Designing a minibinder against Bacteroidaceae lactoylglutathione lyase

Target sequence: MLNEILFHHVGYVVADIRLSAAQFAQLGYVAGEILYDEGLQVELCYLTKEGAPLVELVHQLQSGSLEASLLHANGVMPYHLAYEALGFDKACEELLAQGYERLFAPVQVGALQGIRICYFHHPDAGYIELIEKR

Starting binder: SDEEEREREAREQAEDLLERLERGFEYFRENGDNLSDEEKEEFAAKLNDMQNKVEKAMKDGDLDINRLMAIGLELFMMLRQLQ

Predicted structure:
Amino acid sequence: MLNEILFHHVGYVVADIRLSAAQFAQLGYVAGEILYDEGLQVELCYLTKEGAPLVELVHQLQSGSLEASLLHANGVMPYHLAYEALGFDKACEELLAQGYERLFAPVQVGALQGIRICYFHHPDAGYIELIEKR
Amino acid sequence: SDEEEREREAREQAEDLLERLERGFEYFRENGDNLSDEEKEEFAAKLNDMQNKVEKAMKDGDLDINRLMAIGLELFMMLRQLQ
């Protein structure tokens, strides 16, 4: 894999962003603005703490989503690692070549100024998100 | 326009999903030996239903990116049951 991917965040599937953010605040995290993407029907909130990885809280409003399934089966949990990729299309192709299965074709996230993302899965790595770096 | 871009994106999802369904049928043929005859029929019927839904949505021009992604998730999870 290219060394031009950069760790971005740990993704958490949550039922209620405000309730989860309050718990992370006790661990020293500061919650950013809750972002809503109507096209993907998802709420996002980034949590920051100096010296710690960025945490992304994800509340998916659509019941047929991966997030809804995980939340139902397991409750609130970390579920993916996300990386920014400068050469997004090439990085996606390389993950596919290494045996990753993509969950959908890349999508633009309006709440993030239209950057593209894509989720991948490998049995030995779990869920990996690639984020287009501009 | 935003509407044109959304429609293009949904069509791309549908085309991608059809390719994944074709590979899914192939994977099922190669890896379904452990299933009973009844389980094989059920599995194949689900794959056919997914393909028909996507093909109908494309023909009718009724493409919803969230619905397509949900079908893709179901396909992903079904194929993992054969592993």

Nothing here comes from a binding experiment; every structure and outcome is a computed prediction.

Mutant 1. The swaps are D16K and M69I. In the starting binder, Asp16 forms a salt bridge with target Arg102 and rests on Ala105, while Met69 lies against target Phe104. Relative to the starting design, the pair makes a poorer predicted binder, and it is not kept. No reliable pose emerges. Lysine would face Arg102 with a like charge, a plausible cost, though the branched isoleucine may also contribute.

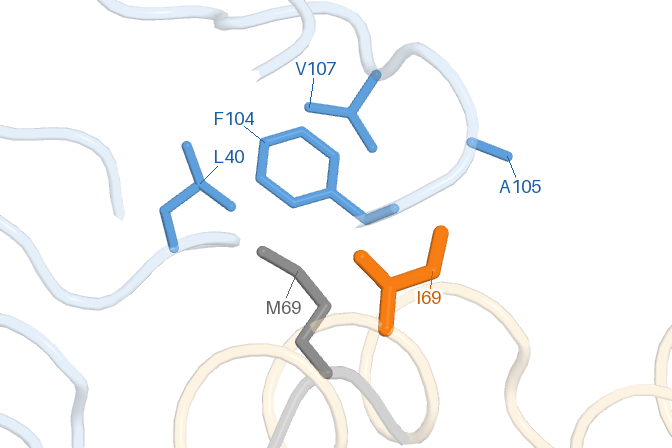
M69I near target Leu40, Phe104, Ala105 and Val107, with the old side chain gray, the new one orange and target residues blue. The close-ups each come from a single predicted structure, whose polar contacts are dashed; the text goes by what most predictions agree on, which may be fewer bonds.

Mutant 2. The swaps are Q13D and F76R. Binder Gln13 contacts target Ala105 and hydrogen-bonds to its backbone; binder Phe76 sits against target Glu101, His121 and Tyr127. Carrying both swaps, the binder forms a weaker predicted interaction than the starting design does. Its placement is uncertain. Aspartate may be too short to reach the Ala105 backbone, but its effect cannot be separated from the arginine's.

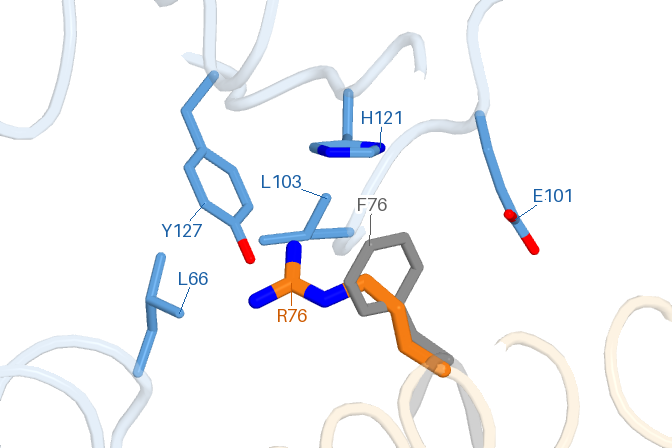
F76R, laid onto the earlier design's pose, near target Glu101, Leu103, His121 and Tyr127.

Mutant 3. The swaps are D16E, R67M, F76Y and L79M. Binder Asp16 pairs with target Arg102, and binder Phe76 meets target Glu101, His121 and Tyr127. The binder's Arg67 has no lasting contact, and its Leu79 only grazes target Glu101. When the swaps enter the starting design, predicted binding declines. The changes are mostly conservative, and without a dependable pose the loss goes unexplained.

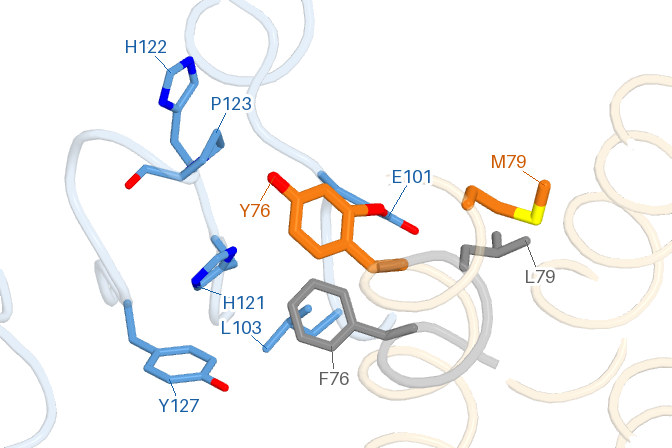
F76Y and L79M near target Glu101, Leu103, His121 and Tyr127.

Mutant 4. The swaps are Q13M and M69Q, at the binder residues touching target Ala105 and Phe104, respectively. Relative to the starting design, they make a poorer predicted binder, with no well-defined pose. Methionine cannot replace glutamine's hydrogen bond to the Ala105 backbone, and glutamine is a polar partner for the Phe104 ring, so either mismatch could matter.

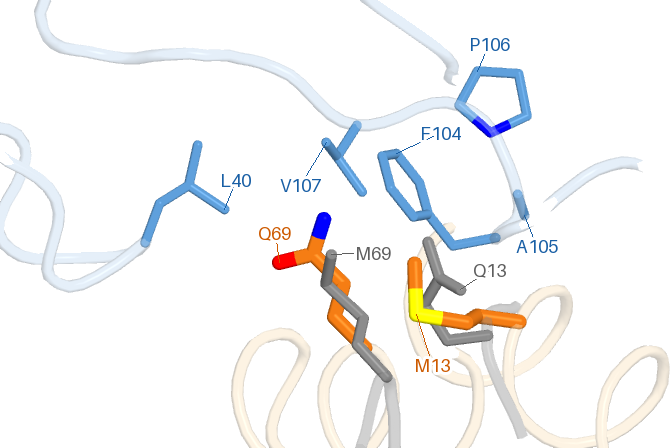
Q13M and M69Q near target Leu40, Phe104, Ala105 and Val107.

Mutant 5. The swaps are E9L and F76Y. Binder Glu9 leans on target Val107 and hydrogen-bonds to the Gln108 backbone; binder Phe76 occupies the patch around target His121. With this pair, the modelled interaction is weaker than that of the starting design, and the binding position is unresolved. Leucine's side chain cannot hydrogen-bond, and tyrosine's hydroxyl needs room and a partner. Either may be responsible.

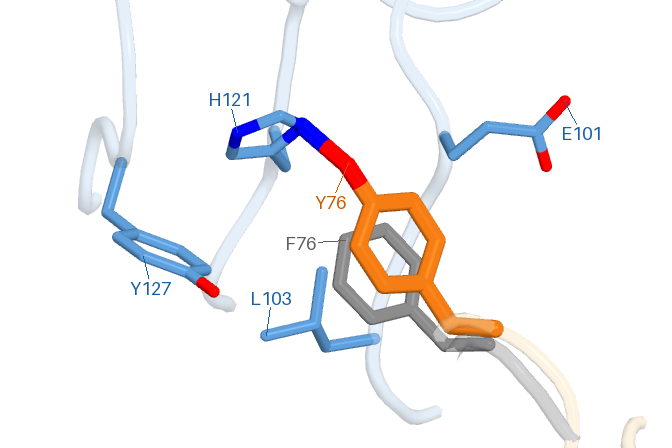
F76Y near target Glu101, Leu103, His121 and Tyr127.

Mutant 6. The swaps are E5R and E9Q, both in the binder's first helix. Glu5 hydrogen-bonds to target Gln108, and Glu9 engages target Val107 and the Gln108 backbone. When they enter the starting design, predicted binding improves greatly, making this the best design so far. Binder Arg5 lies along Gln108, while Gln9 keeps the backbone hydrogen bond and packs against both Val107 and Gln108. Elsewhere, binder Arg6 gains a salt bridge to target Glu38, and binder Ala70 meets target Gly64. Shedding negative charge may help this helix settle near Glu38, though neither swap is tested alone.

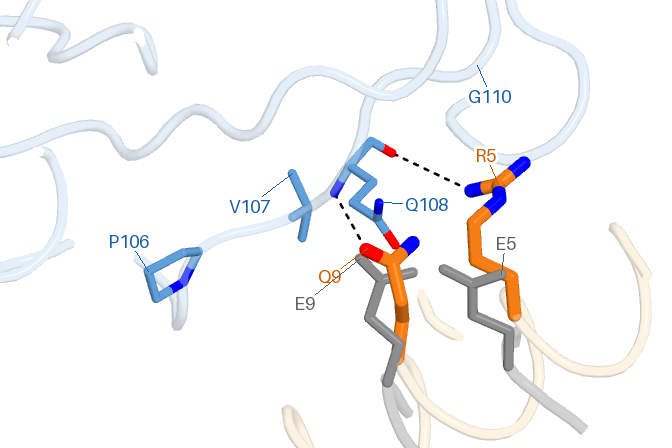
E9Q and E5R near target Pro106, Val107, Gln108 and Gly110.

Mutant 7. The swaps are Q9R, Q13M, R20Q and N66P. The old binder residues hydrogen-bond to the target backbone at Gln108, Ala105, Leu103 and Gly39, respectively. Relative to the best design so far, the swaps make a much poorer predicted binder. It finds no convincing pose. Disturbing so many backbone bonds together probably removes the anchors that align the helices.

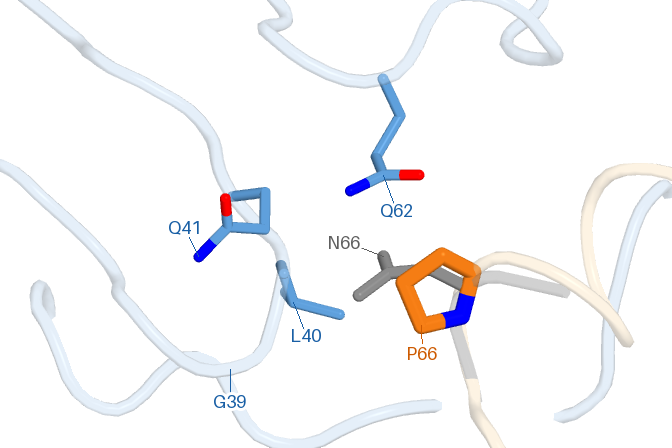
N66P, laid onto the earlier design's pose, near target Gly39, Leu40, Gln41 and Gln62.

Mutant 8. The swaps are R6M, Q9E, R20N and F76Y. Binder Arg6 pairs with target Glu38, binder Gln9 and Arg20 bond to the target backbone at Gln108 and Leu103, and binder Phe76 covers the target's His121 patch. Carrying these swaps, the binder forms a far weaker predicted interaction than the best design so far, and cannot be placed reliably. Restoring the acid at binder position 9 or shortening the reach of position 20 could hurt. F76Y again accompanies a loss, but never appears alone.

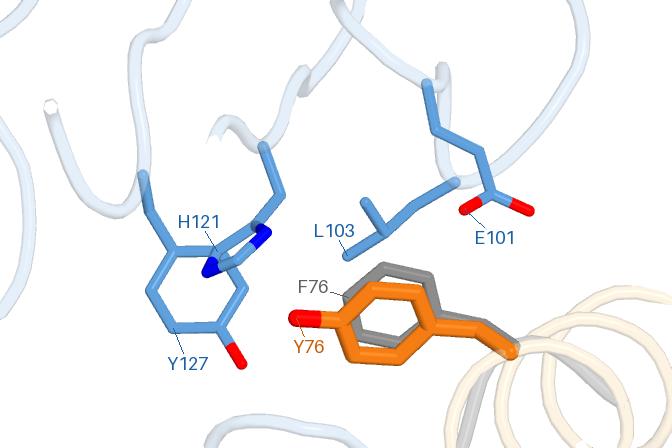
F76Y, laid onto the earlier design's pose, near target Glu101, Leu103, His121 and Tyr127.

Mutant 9. The swaps are I65L and L73V. Binder Ile65 brushes target Gly39, Leu40 and Val107, and binder Leu73 rests on target Ser65 and Leu66. When they enter the best design so far, predicted binding declines sharply. Binder Leu65 makes only glancing contact, and Val73 keeps target Leu66 but loses Ser65. The binder's Met69 gains target Leu40 and Val107, while its Arg6 loses the Glu38 salt bridge and its Phe76 leaves Glu101. The binder may shift in this background, but the contacts do not explain so large a drop.

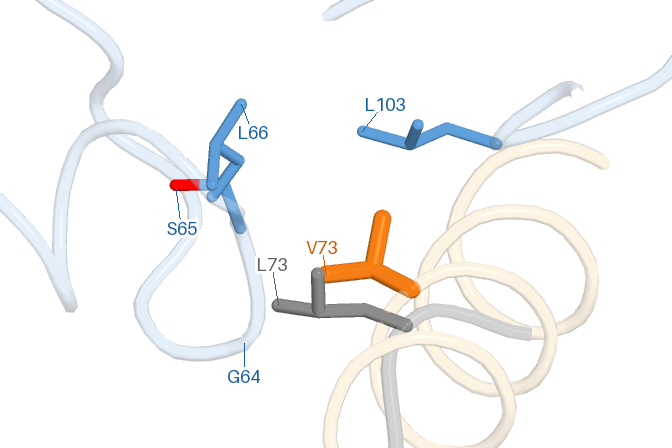
L73V near target Gly64, Ser65, Leu66 and Leu103.

Mutant 10. The swaps are R6T, Q13W, A70N and L73M. The old binder residues touch target Glu38 and Gly39, Ala105, Gly64, and Ser65 and Leu66, respectively. Relative to the best design so far, the swaps make a far poorer predicted binder, with no trustworthy pose. Tryptophan may crowd Ala105 and asparagine may crowd Gly64, though the cause is not isolated.

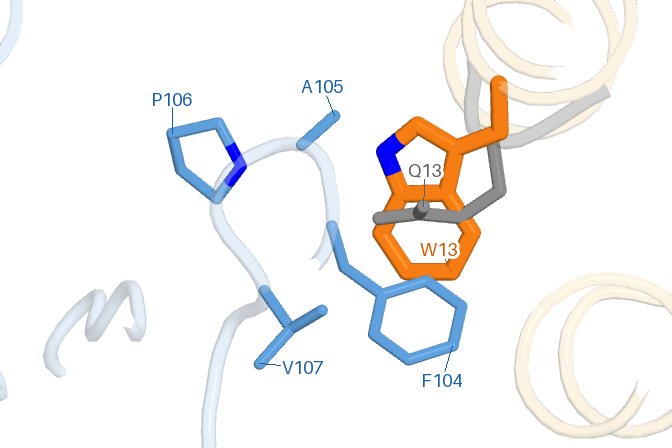
Q13W near target Phe104, Ala105, Pro106 and Val107.

Mutant 11. The swaps are R5Q, Q9A, I65L and R80K. Binder Arg5 and Gln9 hold target Gln108, binder Ile65 skims the target's Leu40 region, and binder Arg80 hydrogen-bonds to target His121. With these swaps, the modelled interaction is much weaker than that of the best design so far. No pose is secure. Alanine cannot supply glutamine's bond to the Gln108 backbone, making Q9A a reasonable suspect.

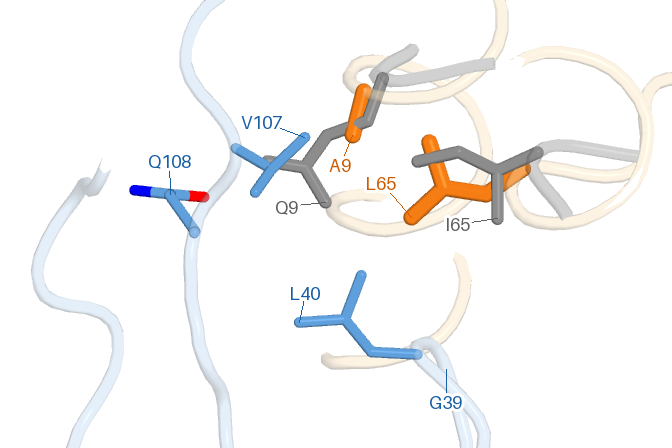
I65L and Q9A near target Gly39, Leu40, Val107 and Gln108.

Mutant 12. The swaps are G72S and M77F. Binder Gly72 makes no persistent target contact, and binder Met77 just reaches target Ser69. When they enter the best design so far, predicted binding declines steeply. Binder Ser72 grazes target Leu103 and Phe104, and binder Phe77 presses against target Leu66. Added contact is no gain here; perhaps the extra bulk keeps the third helix from seating closely.

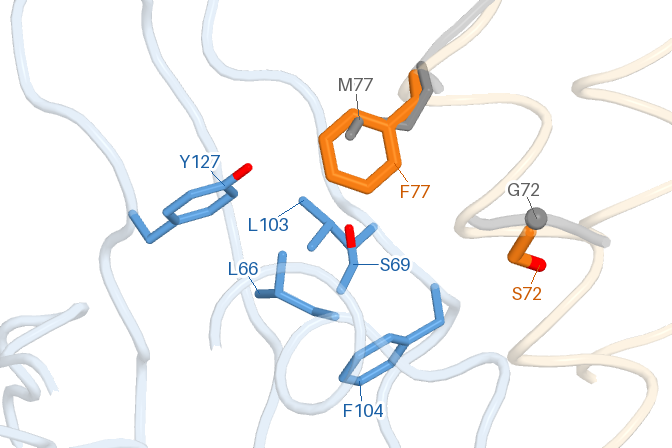
M77F and G72S near target Leu66, Ser69, Leu103 and Phe104.

Mutant 13. The swaps are Q9Y, D16V, M69Y and R80Y. The old binder residues engage target Val107 and Gln108, Arg102 and Ala105, Phe104, and His121, respectively. Relative to the best design so far, the swaps make a much poorer predicted binder whose position is uncertain. Valine cannot form the Arg102 salt bridge, and the tyrosines may be too bulky for their sites.

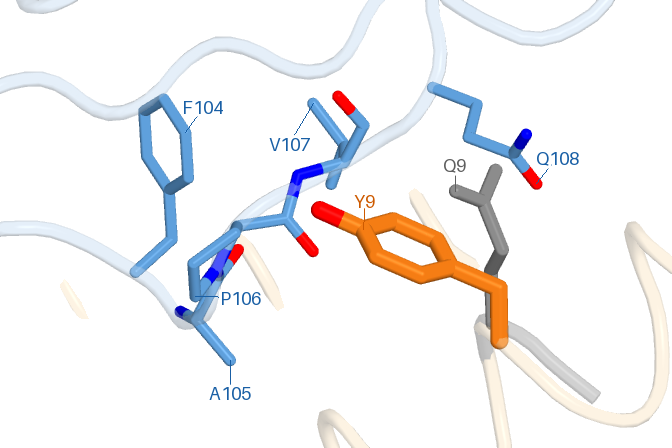
Q9Y, laid onto the earlier design's pose, near target Pro106, Val107 and Gln108.

Mutant 14. The swaps are N66A and R67P, early in the binder's third helix. Asn66 hydrogen-bonds to the backbone of target Gly39 and touches Gln62; Arg67 has no regular partner. Carrying both, the binder forms a stronger predicted interaction than the best design so far, and replaces it. Binder Ala66 nestles against target Leu40, Gln41 and Gln62, Pro67 meets Gln62, and binder Ile65 now packs against target Val107. A smaller side chain probably allows a closer approach, and proline, often well tolerated in a helix's first turn, may stiffen this end. The credit belongs to the pair.

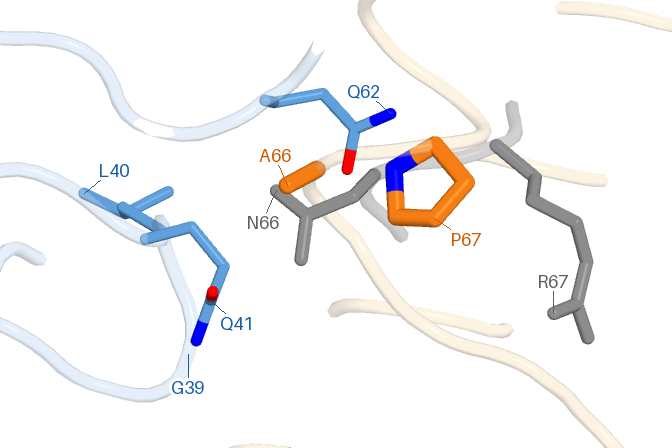
N66A and R67P near target Gly39, Leu40, Gln41 and Gln62.

Mutant 15. The swaps are Q13E and A70E. Binder Gln13 bonds to the backbone of target Ala105, and binder Ala70 sits on target Gly64. When they enter the best design so far, predicted binding declines. Binder Glu13 retains the backbone bond and touches target Phe104, while Glu70 hydrogen-bonds to target Gln62 and the Gly64 backbone. However, the binder's Ile65 loses target Leu40 and Val107, and its Pro67 loses Gln62. The larger Glu70 may prop the helix away, trading snug packing for polar contacts.

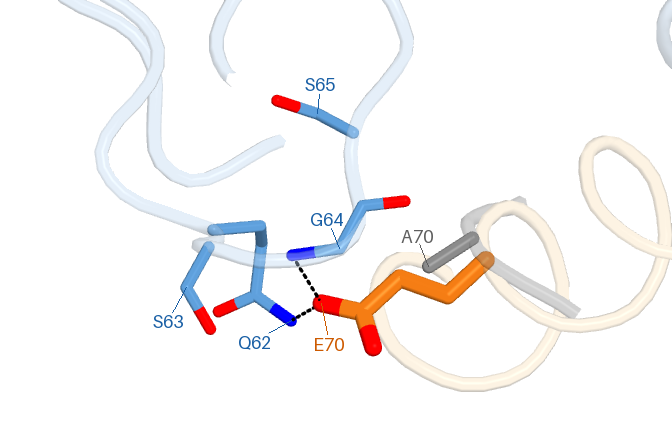
A70E near target Gln62, Ser63, Gly64 and Ser65.

Mutant 16. The swaps are Q9M and Q83E. Binder Gln9 contacts target Val107 and Gln108, including the latter's backbone, and binder Gln83 lightly touches target Glu101. Relative to the best design so far, the pair makes a poorer predicted binder. Binder Met9 preserves the packing without the hydrogen bond, Glu83 puts a negative charge beside target Glu101, and binder Ile65 slips off target Val107. The lost bond and the repulsion are both likely costs.

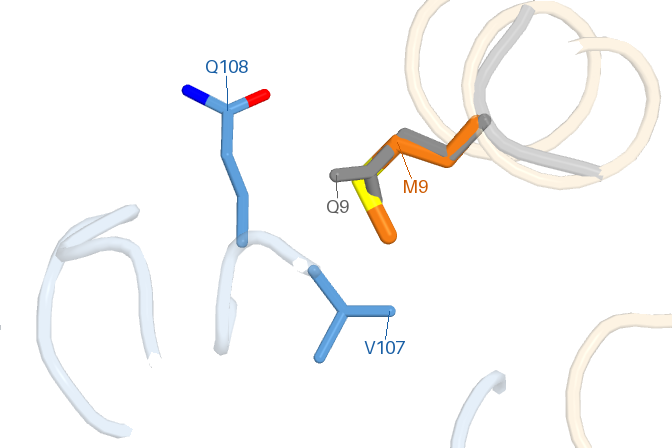
Q9M near target Val107 and Gln108.

Mutant 17. The swaps are D64S and F76R. Binder Asp64, in a loop, has no consistent target contact; binder Phe76 lies against target Glu101, Leu103 and His121. With this pair, the predicted interaction roughly matches that of the best design so far, which stays in place. Binder Ser64 remains unengaged, but Arg76 forms a salt bridge with target Glu101 and a hydrogen bond to His121. These gains may be offset by lost contacts with target Leu103, Leu40 and Glu38. Arginine's tolerance here points toward Q13D in mutant 2, although the backgrounds differ.

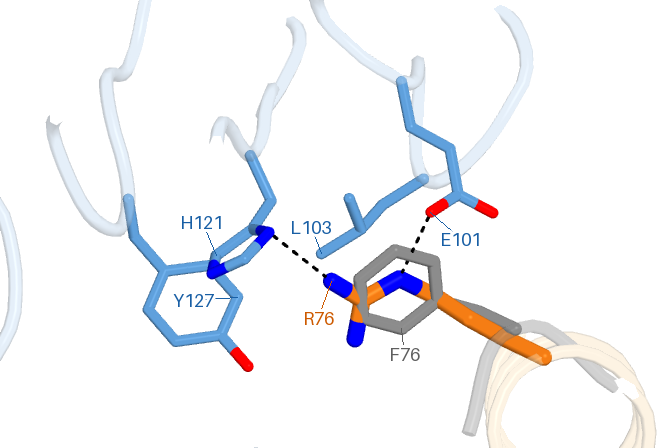
F76R near target Glu101, Leu103, His121 and Tyr127.

Mutant 18. The swaps are L73V and R80Q. Binder Leu73 contacts target Ser65 and Leu66, and binder Arg80 now only skims target His121 and Tyr127. When they enter the best design so far, predicted binding holds about steady, and they are not kept. Binder Val73 exchanges target Ser65 for Leu103 while retaining Leu66, and binder Gln80 hydrogen-bonds to target Glu101. These look like even trades.

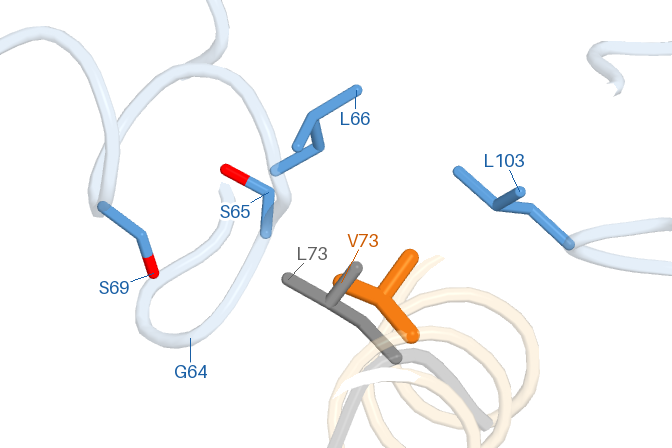
L73V near target Ser65, Leu66, Ser69 and Leu103.

Mutant 19. The swaps are R6N, I65L, L73V and R80Q. Binder Arg6 pairs with target Glu38, binder Ile65 rests on target Leu40 and Val107, binder Leu73 meets target Ser65 and Leu66, and binder Arg80 grazes target His121 and Tyr127. Relative to the best design so far, the swaps make a better predicted binder, and all are kept. Binder Asn6 gives up the salt bridge and Gln80 only brushes target His121, but binder Leu65 packs against target Gly39, Leu40 and Val107, and Val73 against target Leu66 and Leu103. Binder Ala66 gains a backbone-to-backbone hydrogen bond with target Gly39, and binder Phe76 reaches target Tyr127. Comparison with mutant 18 points to R6N, I65L or both. Since I65L and L73V fare badly in mutant 9, their fit probably depends on other changes, such as the binder's Ala66 and Pro67.

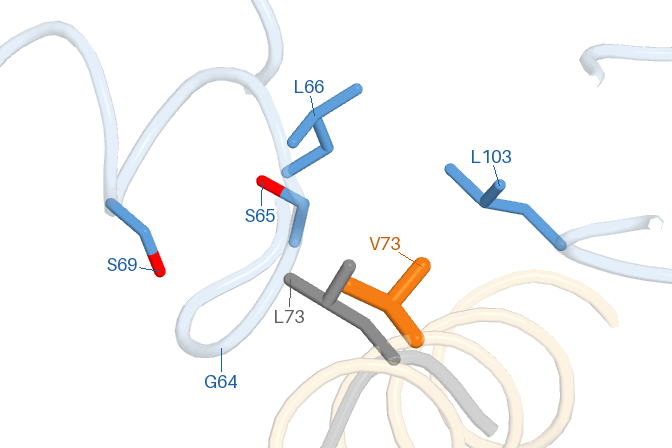
L73V near target Ser65, Leu66, Ser69 and Leu103.

The best design overall is mutant 19, carrying E5R, R6N, E9Q, I65L, N66A, R67P, L73V and R80Q. It is predicted to bind far better than the start, with a confidently modelled interface.

Final binder: SDEERNERQAREQAEDLLERLERGFEYFRENGDNLSDEEKEEFAAKLNDMQNKVEKAMKDGDLDLAPLMAIGVELFMMLQQLQ

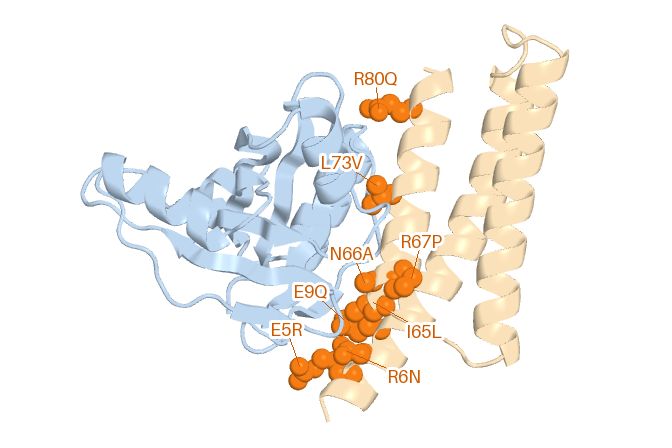
The whole final complex, with the target pale blue, the binder pale orange and side chains that differ from the start as orange spheres.

The predictions favor a polar first helix that follows the target from Arg102 to Gln108. Binder Gln9, Gln13 and Arg20 hydrogen-bond to the backbone of target Gln108, Ala105 and Leu103, respectively. Binder Asp16 supplies an acid for target Arg102, and binder Arg5 and Arg8 engage target Gln108. The salt bridge to target Glu38 appears dispensable.

On the third helix, they favor close, mostly nonpolar packing. Binder Leu65 and Met69 cover target Leu40 and Val107, with Met69 also on Phe104. The binder's compact Ala66, Pro67 and Ala70 fit against the target's Gly39 to Gln41 and Gln62 to Gly64 stretches. Binder Val73 meets target Leu66 and Leu103, and binder Phe76 fills the target's His121 patch, where arginine also seems tolerated. Binder Gln83 offers target Glu101 a neutral hydrogen-bonding partner.

The predictions disfavor losing the first helix's backbone bonds, placing like charges beside target Arg102 or Glu101, and adding bulk at binder positions 70, 72 and 77. These lessons come from combined swaps, so each is an inference that may depend on the surrounding residues.